A lone tryptophan stands out in a site that spans strands, helices and a proline-rich loop. It belongs to the target, [ribosomal protein bS18]-alanine N-acetyltransferase from Betaproteobacteria. All structures and outcomes here are computed predictions, untested by experiment.

Target: MSSVPSPIPQFEAAPPPVQKLYFYRMQATDISDVLAIENDVYPFPWTRGNFLDSINSGYETWILRDGSGALNGYFLLMPSVDDAHLLNITVHRDLQGQGIGLLLLDKAKAIAQERKLEAILLEVRPSNTRAEKIYRRYGFSRIGVRKGYYPAPNNQREDALVMKLAL

Starting nanobody: EVQLVESGGGLVQAGGSLRLSCAASGFTSSIDNAYWYRQAPGKEREWVAAIDKDGKIRYADSVKGRFTISRDNSKNTVYLQMNSLKPEDTAVYYCNVRNYESGDVVYNYWGQGTQVTVSS

Predicted complex (target, then binder):
Amino acid sequence: MSSVPSPIPQFEAAPPPVQKLYFYRMQATDISDVLAIENDVYPFPWTRGNFLDSINSGYETWILRDGSGALNGYFLLMPSVDDAHLLNITVHRDLQGQGIGLLLLDKAKAIAQERKLEAILLEVRPSNTRAEKIYRRYGFSRIGVRKGYYPAPNNQREDALVMKLAL
Amino acid sequence: EVQLVESGGGLVQAGGSLRLSCAASGFTSSIDNAYWYRQAPGKEREWVAAIDKDGKIRYADSVKGRFTISRDNSKNTVYLQMNSLKPEDTAVYYCNVRNYESGDVVYNYWGQGTQVTVSS
């Protein structure tokens, strides 16, 4: 019996040495690009109306594009009296694992600090262990649970972990 | 132009120490946010440590108490002191810098990596 040794798996090439990226305020004209990512990434995506309502309510709604104009990610931050709520933060599927989410968090944090807010709050699905780990490593800590907050398959509900970043 | 060059990797026995350096050249200002990542064979790249522009330091749970991130802004250099090394620390280590410029422009810089191999 002869066998040929399997080739050693090749690692993916290192990311490009530099990426130049641009933050913009989200406008209604960006929503089609945003929805393309939103619908690809989430089983229960936000609707066009949800994004429009956020813009029209005056929330901090931001997008991140590269030099070609391609949308890399976005977030929506709702400021209130003492804190801000990070309502949605999303990175293009093909760009996950490259630190783009941390760029979005850095911008959200800077906005909240400029507004002299005390904290950023968010909800995350317990099943989204990758996102929870990223938030914990960024400095968020768990402060509570909202029972049945999220929709889940088969008309079920999933709890939300509530996390807080002190500023 | 801006470059990040990692150095200080090598072969070391378990329990040993290495100090990684990430030299940044071509920056017109100091480093804002600096990170170390690593990628072991056949695995996704994972975050190891961070030092942000406010001076806040974070570590992955797997390296807490063993690794120390620091920086010297006069040299535009970021360091990772790695103590009590284990075979599972074997990986290519990458420096990552995220600098913000006026007009909401951000640069996300990556080095080419330095190999760390920890033998049992």

Numbering runs sequentially along each chain, without an antibody scheme. The binder's CDR3 loop and the framework after it pair with the target like an extra strand: binder D104, V106, N108 and W110 make backbone hydrogen bonds to target F23, L21, Q19 and P17, respectively. Each trial edits the current lead, initially this design.

## Trial 1

Q: How do R58L in CDR2 and D104A in CDR3 affect the binder?

A: It probably underperforms the current lead. Binder R58 only grazes the target, whereas D104 rests against target F23 and W62 and forms a salt bridge with K107. The variant cannot be placed reliably. Losing that bridge is a plausible cause, but neither edit is tested alone.

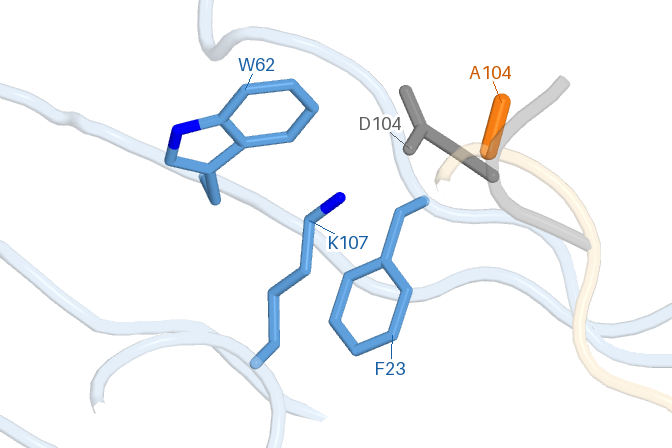
D104A beside target F23, W62 and K107, with the old side chain gray, the new one orange and target residues blue. Here and below, any dashes link polar atoms that lie close in one sampled model; the text counts only contacts that most of the models share.

## Trial 2

Q: Is binding lost with S29T in CDR1?

A: No, predicted binding improves, and the edit is kept. Neither residue holds a steady contact with the target. Elsewhere, binder R98 trades packing on target G99 for a salt bridge to D106, and binder N108 meets target L103. Any effect appears indirect.

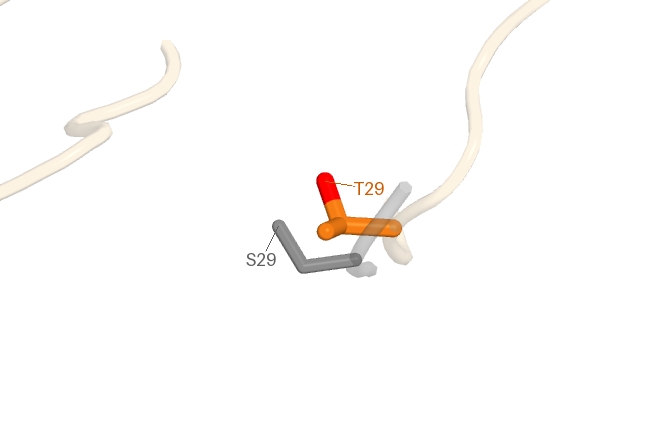
S29T, with no target residue near enough to draw.

## Trial 3

Q: Does N108E in CDR3 raise binding?

A: It doesn't; it lowers predicted binding. The asparagine hydrogen-bonds to target Q19 and the Q98 backbone and touches L103. Glutamate yields no dependable pose, suggesting that a longer, charged side chain fits poorly between strand and helix.

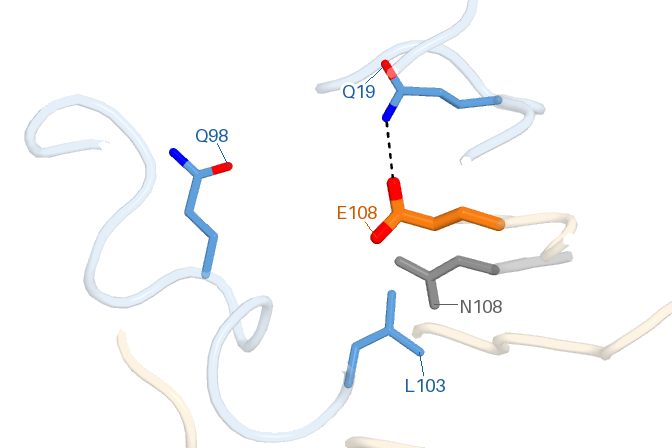
N108E beside target Q19, Q98 and L103.

## Trial 4

Q: Does the CDR3 variant G103P bind more tightly than the current lead?

A: Yes, far more tightly in the prediction, and it takes the lead. Glycine merely brushes target K107, while proline's backbone hydrogen-bonds to it. Binder Y35 gains packing on target L102, although binder Y100 and R58 lose their bonds to target D106 and R137. Proline's ring restricts the backbone, which may set up the loop for strand pairing.

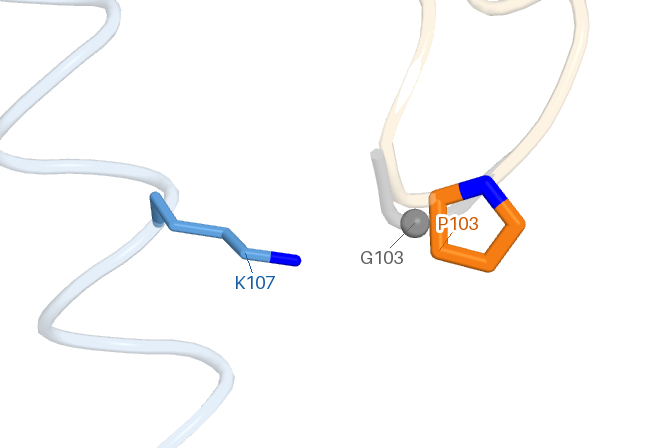
G103P beside target K107.

## Trial 5

Q: Is N108T predicted to improve on the current lead?

A: Yes, it is an improvement and carries forward. Threonine keeps the backbone pairing with target Q19 and gives up the hydrogen bond to Q98. The contacts don't explain the gain, but threonine is compact, neutral and favors strands, which may suit a position where glutamate fares poorly.

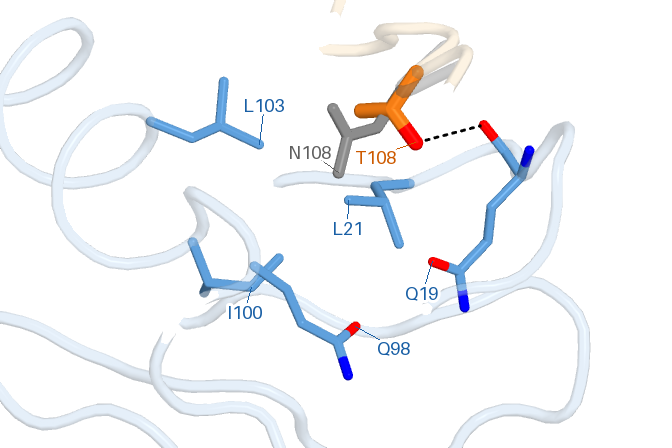
N108T among target Q19, L21, Q98, I100 and L103.

## Trial 6

Q: Is binding preserved with V105W in CDR3?

A: No, predicted binding is greatly reduced. Valine lies against target K20 and Y22, whereas tryptophan keeps only Y22. Binder R58 also loses its bond to the target Y138 backbone. The indole is probably too bulky to sit as valine does.

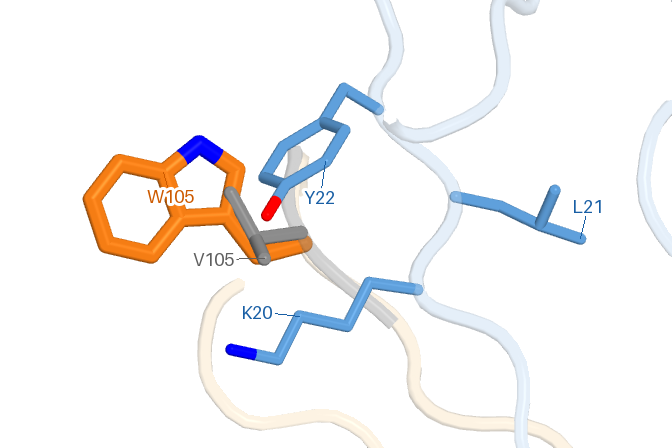
V105W beside target K20, L21 and Y22.

## Trial 7

Q: How does the binder fare with Y100D and P103F in CDR3?

A: It probably falls short of the current lead. Binder Y100 skims target L103 and D106, while aspartate makes no lasting contact. Phenylalanine keeps the backbone bond to target K107 and adds packing against K107, A110 and I111, but binder D104 stops packing on target F23. The added contact may not repay the loss of proline's rigidity or tyrosine's ring.

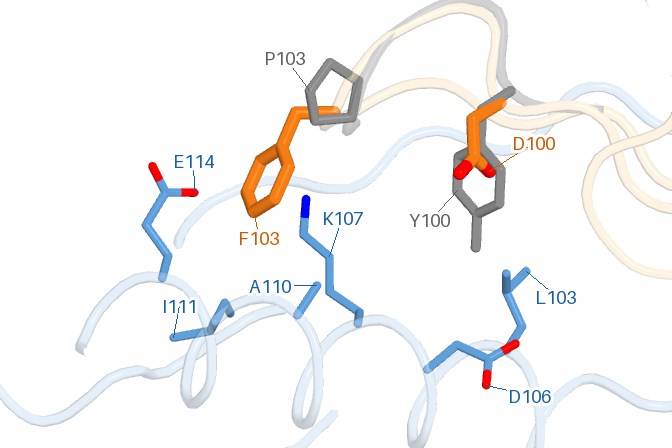
P103F and Y100D near target L103, D106, K107, A110 and I111.

## Trial 8

Q: Is binding lost with R98K in CDR3?

A: No, predicted binding is preserved, though the current lead keeps arginine. Arginine bonds to the target G99 backbone, touches L103 and forms a salt bridge with D106. Lysine simply lies against G99 and L103, suggesting that the polar contacts contribute little overall.

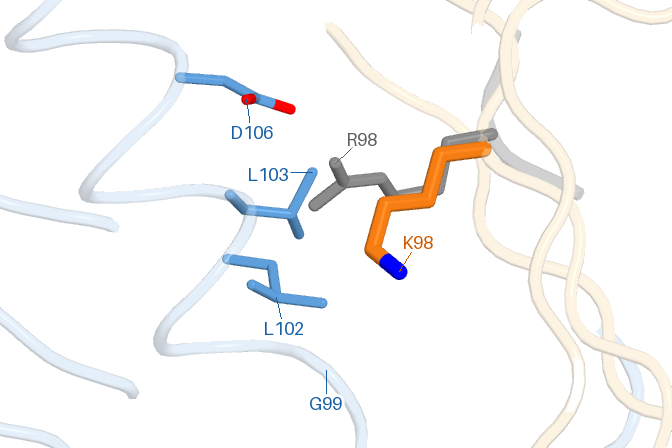
R98K among target G99, L102, L103 and D106.

## Trial 9

Q: Does Y35R in CDR1 raise binding?

A: It doesn't; computed binding falls. Both residues touch target L102, but tyrosine's hydrogen bond to target D106 disappears, and arginine forms no salt bridge in its place. Binder A60 also leaves target R137. An aromatic ring probably covers the leucine better than a charged chain.

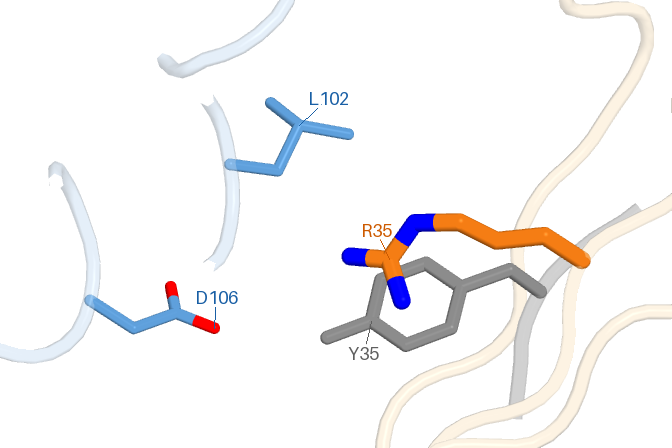
Y35R beside target L102 and D106.

## Trial 10

Q: With R58K in CDR2 and E101N in CDR3, does the variant bind more tightly?

A: No, it is expected to bind less tightly. Lysine retains arginine's bond to the target Y138 backbone but not its packing there. Asparagine cannot replace glutamate's salt bridge to target K20, and binder A60 loses contact with target R137. Either edit could be responsible.

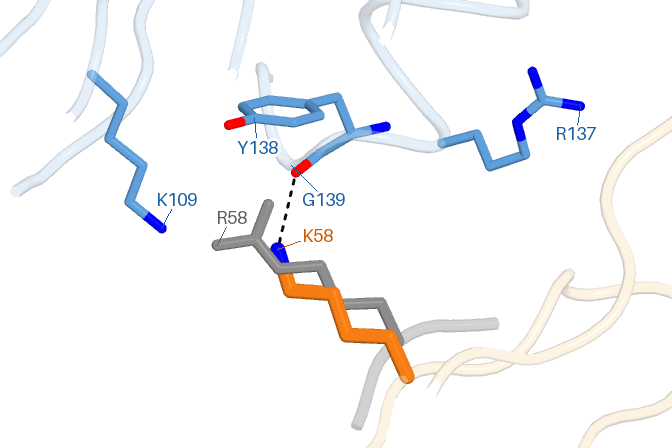
R58K near target K109, R137, Y138 and G139.

## Trial 11

Q: Is V105P predicted to be an improvement?

A: No, it is a large step backward. Valine's fit against target K20 and Y22 gives way to an uncertain pose. This position lies inside the paired strand, where proline probably distorts the backbone that its neighbors use for bonding.

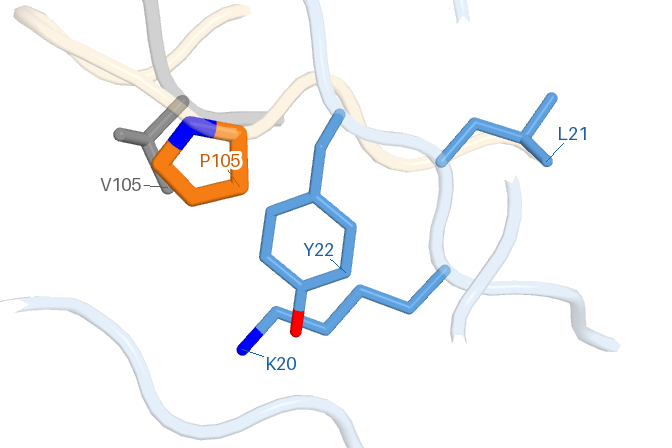
V105P beside target K20, L21 and Y22.

## Trial 12

Q: Is binding preserved with R98L and N99K in CDR3?

A: It is predicted to be preserved and improved, so both edits stay. Leucine drops arginine's polar contacts with target G99 and D106 but still meets L103. Binder position 99 has no steady contact before or after, and binder R45 gains a bond to the target G97 backbone. Leucine against leucine is a natural hydrophobic match, though the credit cannot be divided between the edits.

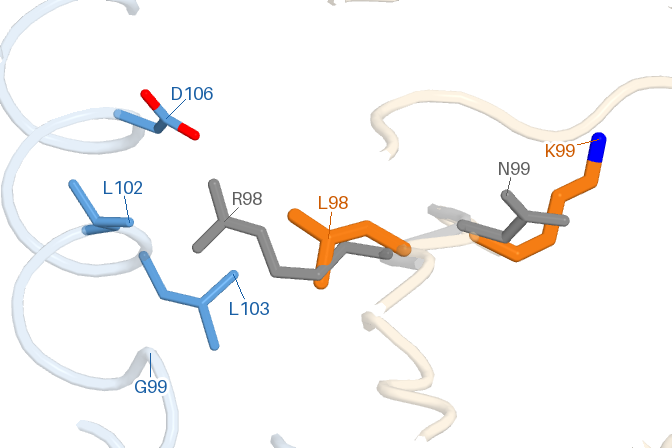
R98L and N99K with target G99, L102, L103 and D106.

## Trial 13

Q: How does V106G in CDR3 affect the binder?

A: It probably underperforms the current lead by a wide margin. Glycine keeps the backbone pairing with target L21 but loses valine's packing on L103. Binder L98 and Y100 gain contacts on that helix, while binder E46 and W47 lose bonds to target R137, and W47 leaves target L102. Valine likely both fills space and steadies the strand.

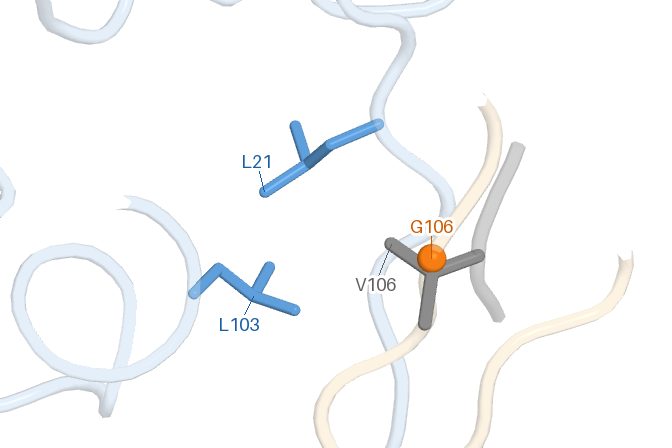
V106G beside target L21 and L103.

## Trial 14

Q: Is binding lost with Y109P in CDR3?

A: Yes, predicted binding declines sharply. Tyrosine rests on target V18, which proline hardly reaches. Binder R45, E46 and W47 also lose contacts with target G97, R137 and L102, respectively. Proline may bend the strand enough to unseat the framework.

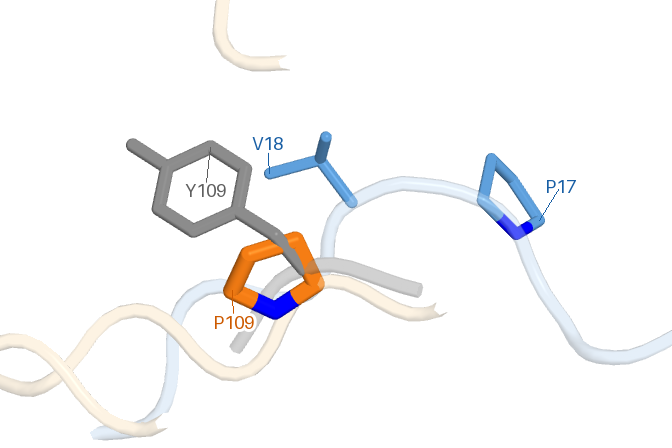
Y109P beside target P17 and V18.

## Trial 15

Q: Do Y100K and P103A together raise binding?

A: They don't; modelled binding drops. Lysine loses tyrosine's faint contact with target L103 and D106. Alanine retains the backbone bond to target K107, but binder D104 no longer packs against target F23. This echoes trial 7 and suggests that proline shapes the loop, although both trials also replace binder Y100.

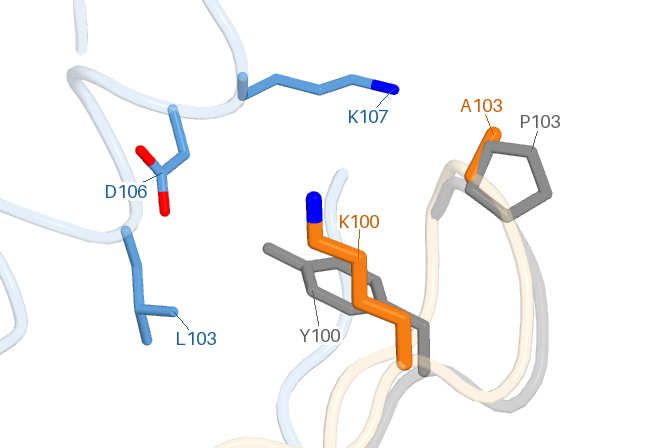
P103A and Y100K near target L103, D106 and K107.

## Trial 16

Q: Does the V105Y variant bind more tightly than the current lead?

A: No, less tightly, according to the prediction. Tyrosine touches target K20 and Y22 just as valine does, but binder E101 loses its salt bridge to K20, and binder E44 approaches the like-charged target E12. With tryptophan and proline also losing, a small, strand-favoring residue seems preferred.

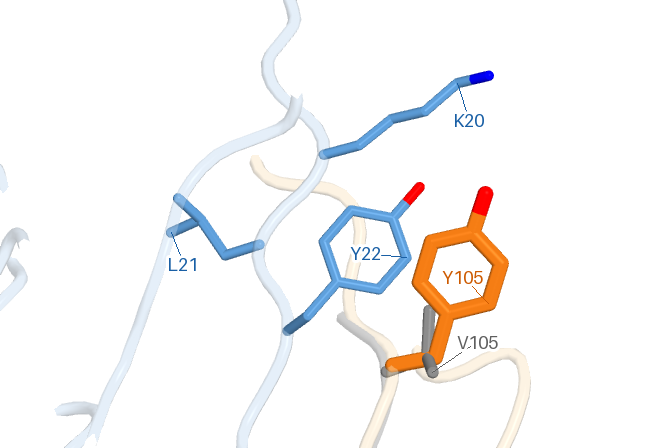
V105Y beside target K20, L21 and Y22.

## Trial 17

Q: Is Y35K predicted to improve on the current lead?

A: No, it is a step backward. Both residues contact target L102, so the contacts alone give no explanation. As with arginine, placing a charge against leucine may be the cost.

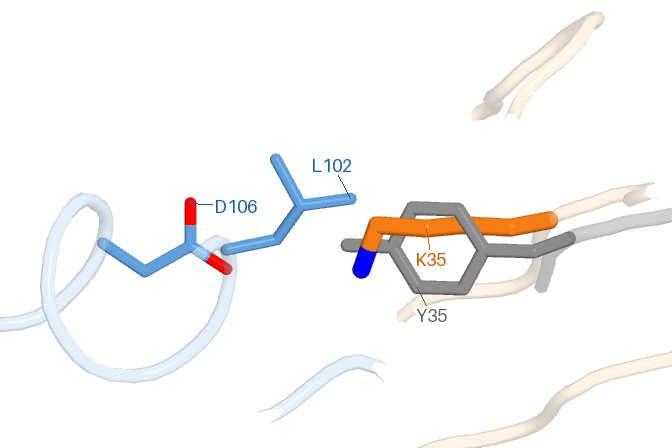
Y35K beside target L102 and D106.

## Trial 18

Q: Is binding preserved with Y109Q?

A: No, predicted binding is reduced. Glutamine still reaches target V18, but binder R45 loses its bond to the target G97 backbone. A polar amide probably covers valine less well than tyrosine's ring, while disturbing the strand less than proline.

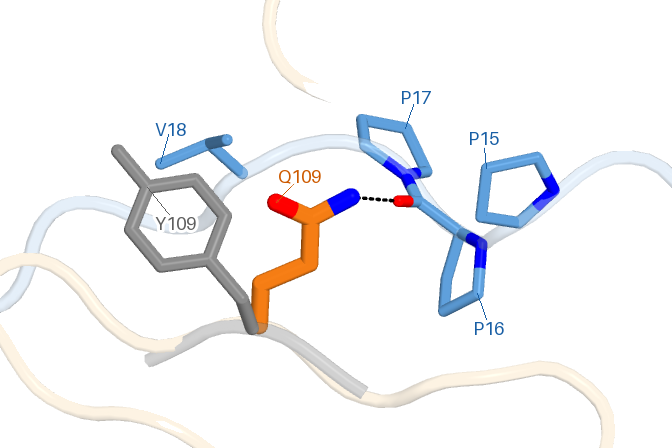
Y109Q near target P15, P16, P17 and V18, with the old binder laid onto the new pose.

## The resulting design

The best design carries S29T, R98L, N99K, G103P and N108T. It is predicted to be far better than the start, with a confidently modelled interface.

Final sequence: EVQLVESGGGLVQAGGSLRLSCAASGFTTSIDNAYWYRQAPGKEREWVAAIDKDGKIRYADSVKGRFTISRDNSKNTVYLQMNSLKPEDTAVYYCNVLKYESPDVVYTYWGQGTQVTVSS

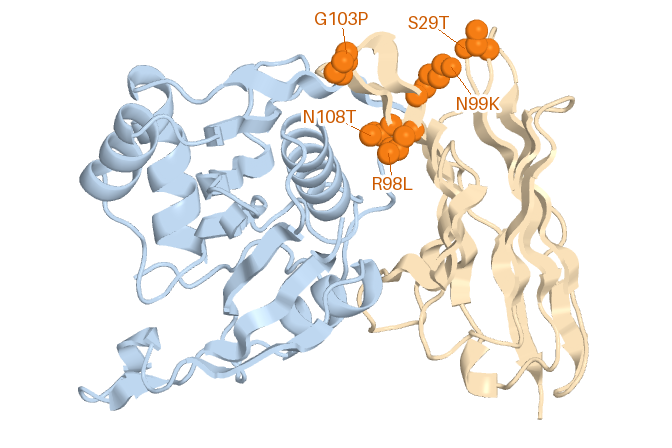
The final complex, with the target pale blue, the binder pale orange and side chains that differ from the start as orange spheres.

The predictions favor a binder that pairs its backbone with target P17 to F23 through positions 104, 106, 108 and 110. Along that stretch they favor proline at 103, aspartate at 104 near target K107, valine at 105 against target K20 and Y22, valine at 106 against target L103, threonine at 108, and tyrosine at 109 over target V18.

Around the strand, the favored design covers target L102 with binder Y35 and W47, and target L103 with binder L98. Binder E44, E46, D61 and E101 form salt bridges with target R130, R137, R136 and K20, respectively, though none is tested alone.

The predictions disfavor proline at binder positions 105 and 109, large rings at 105, glycine at 106, glutamate at 108, glutamine at 109 and positive charge at 35.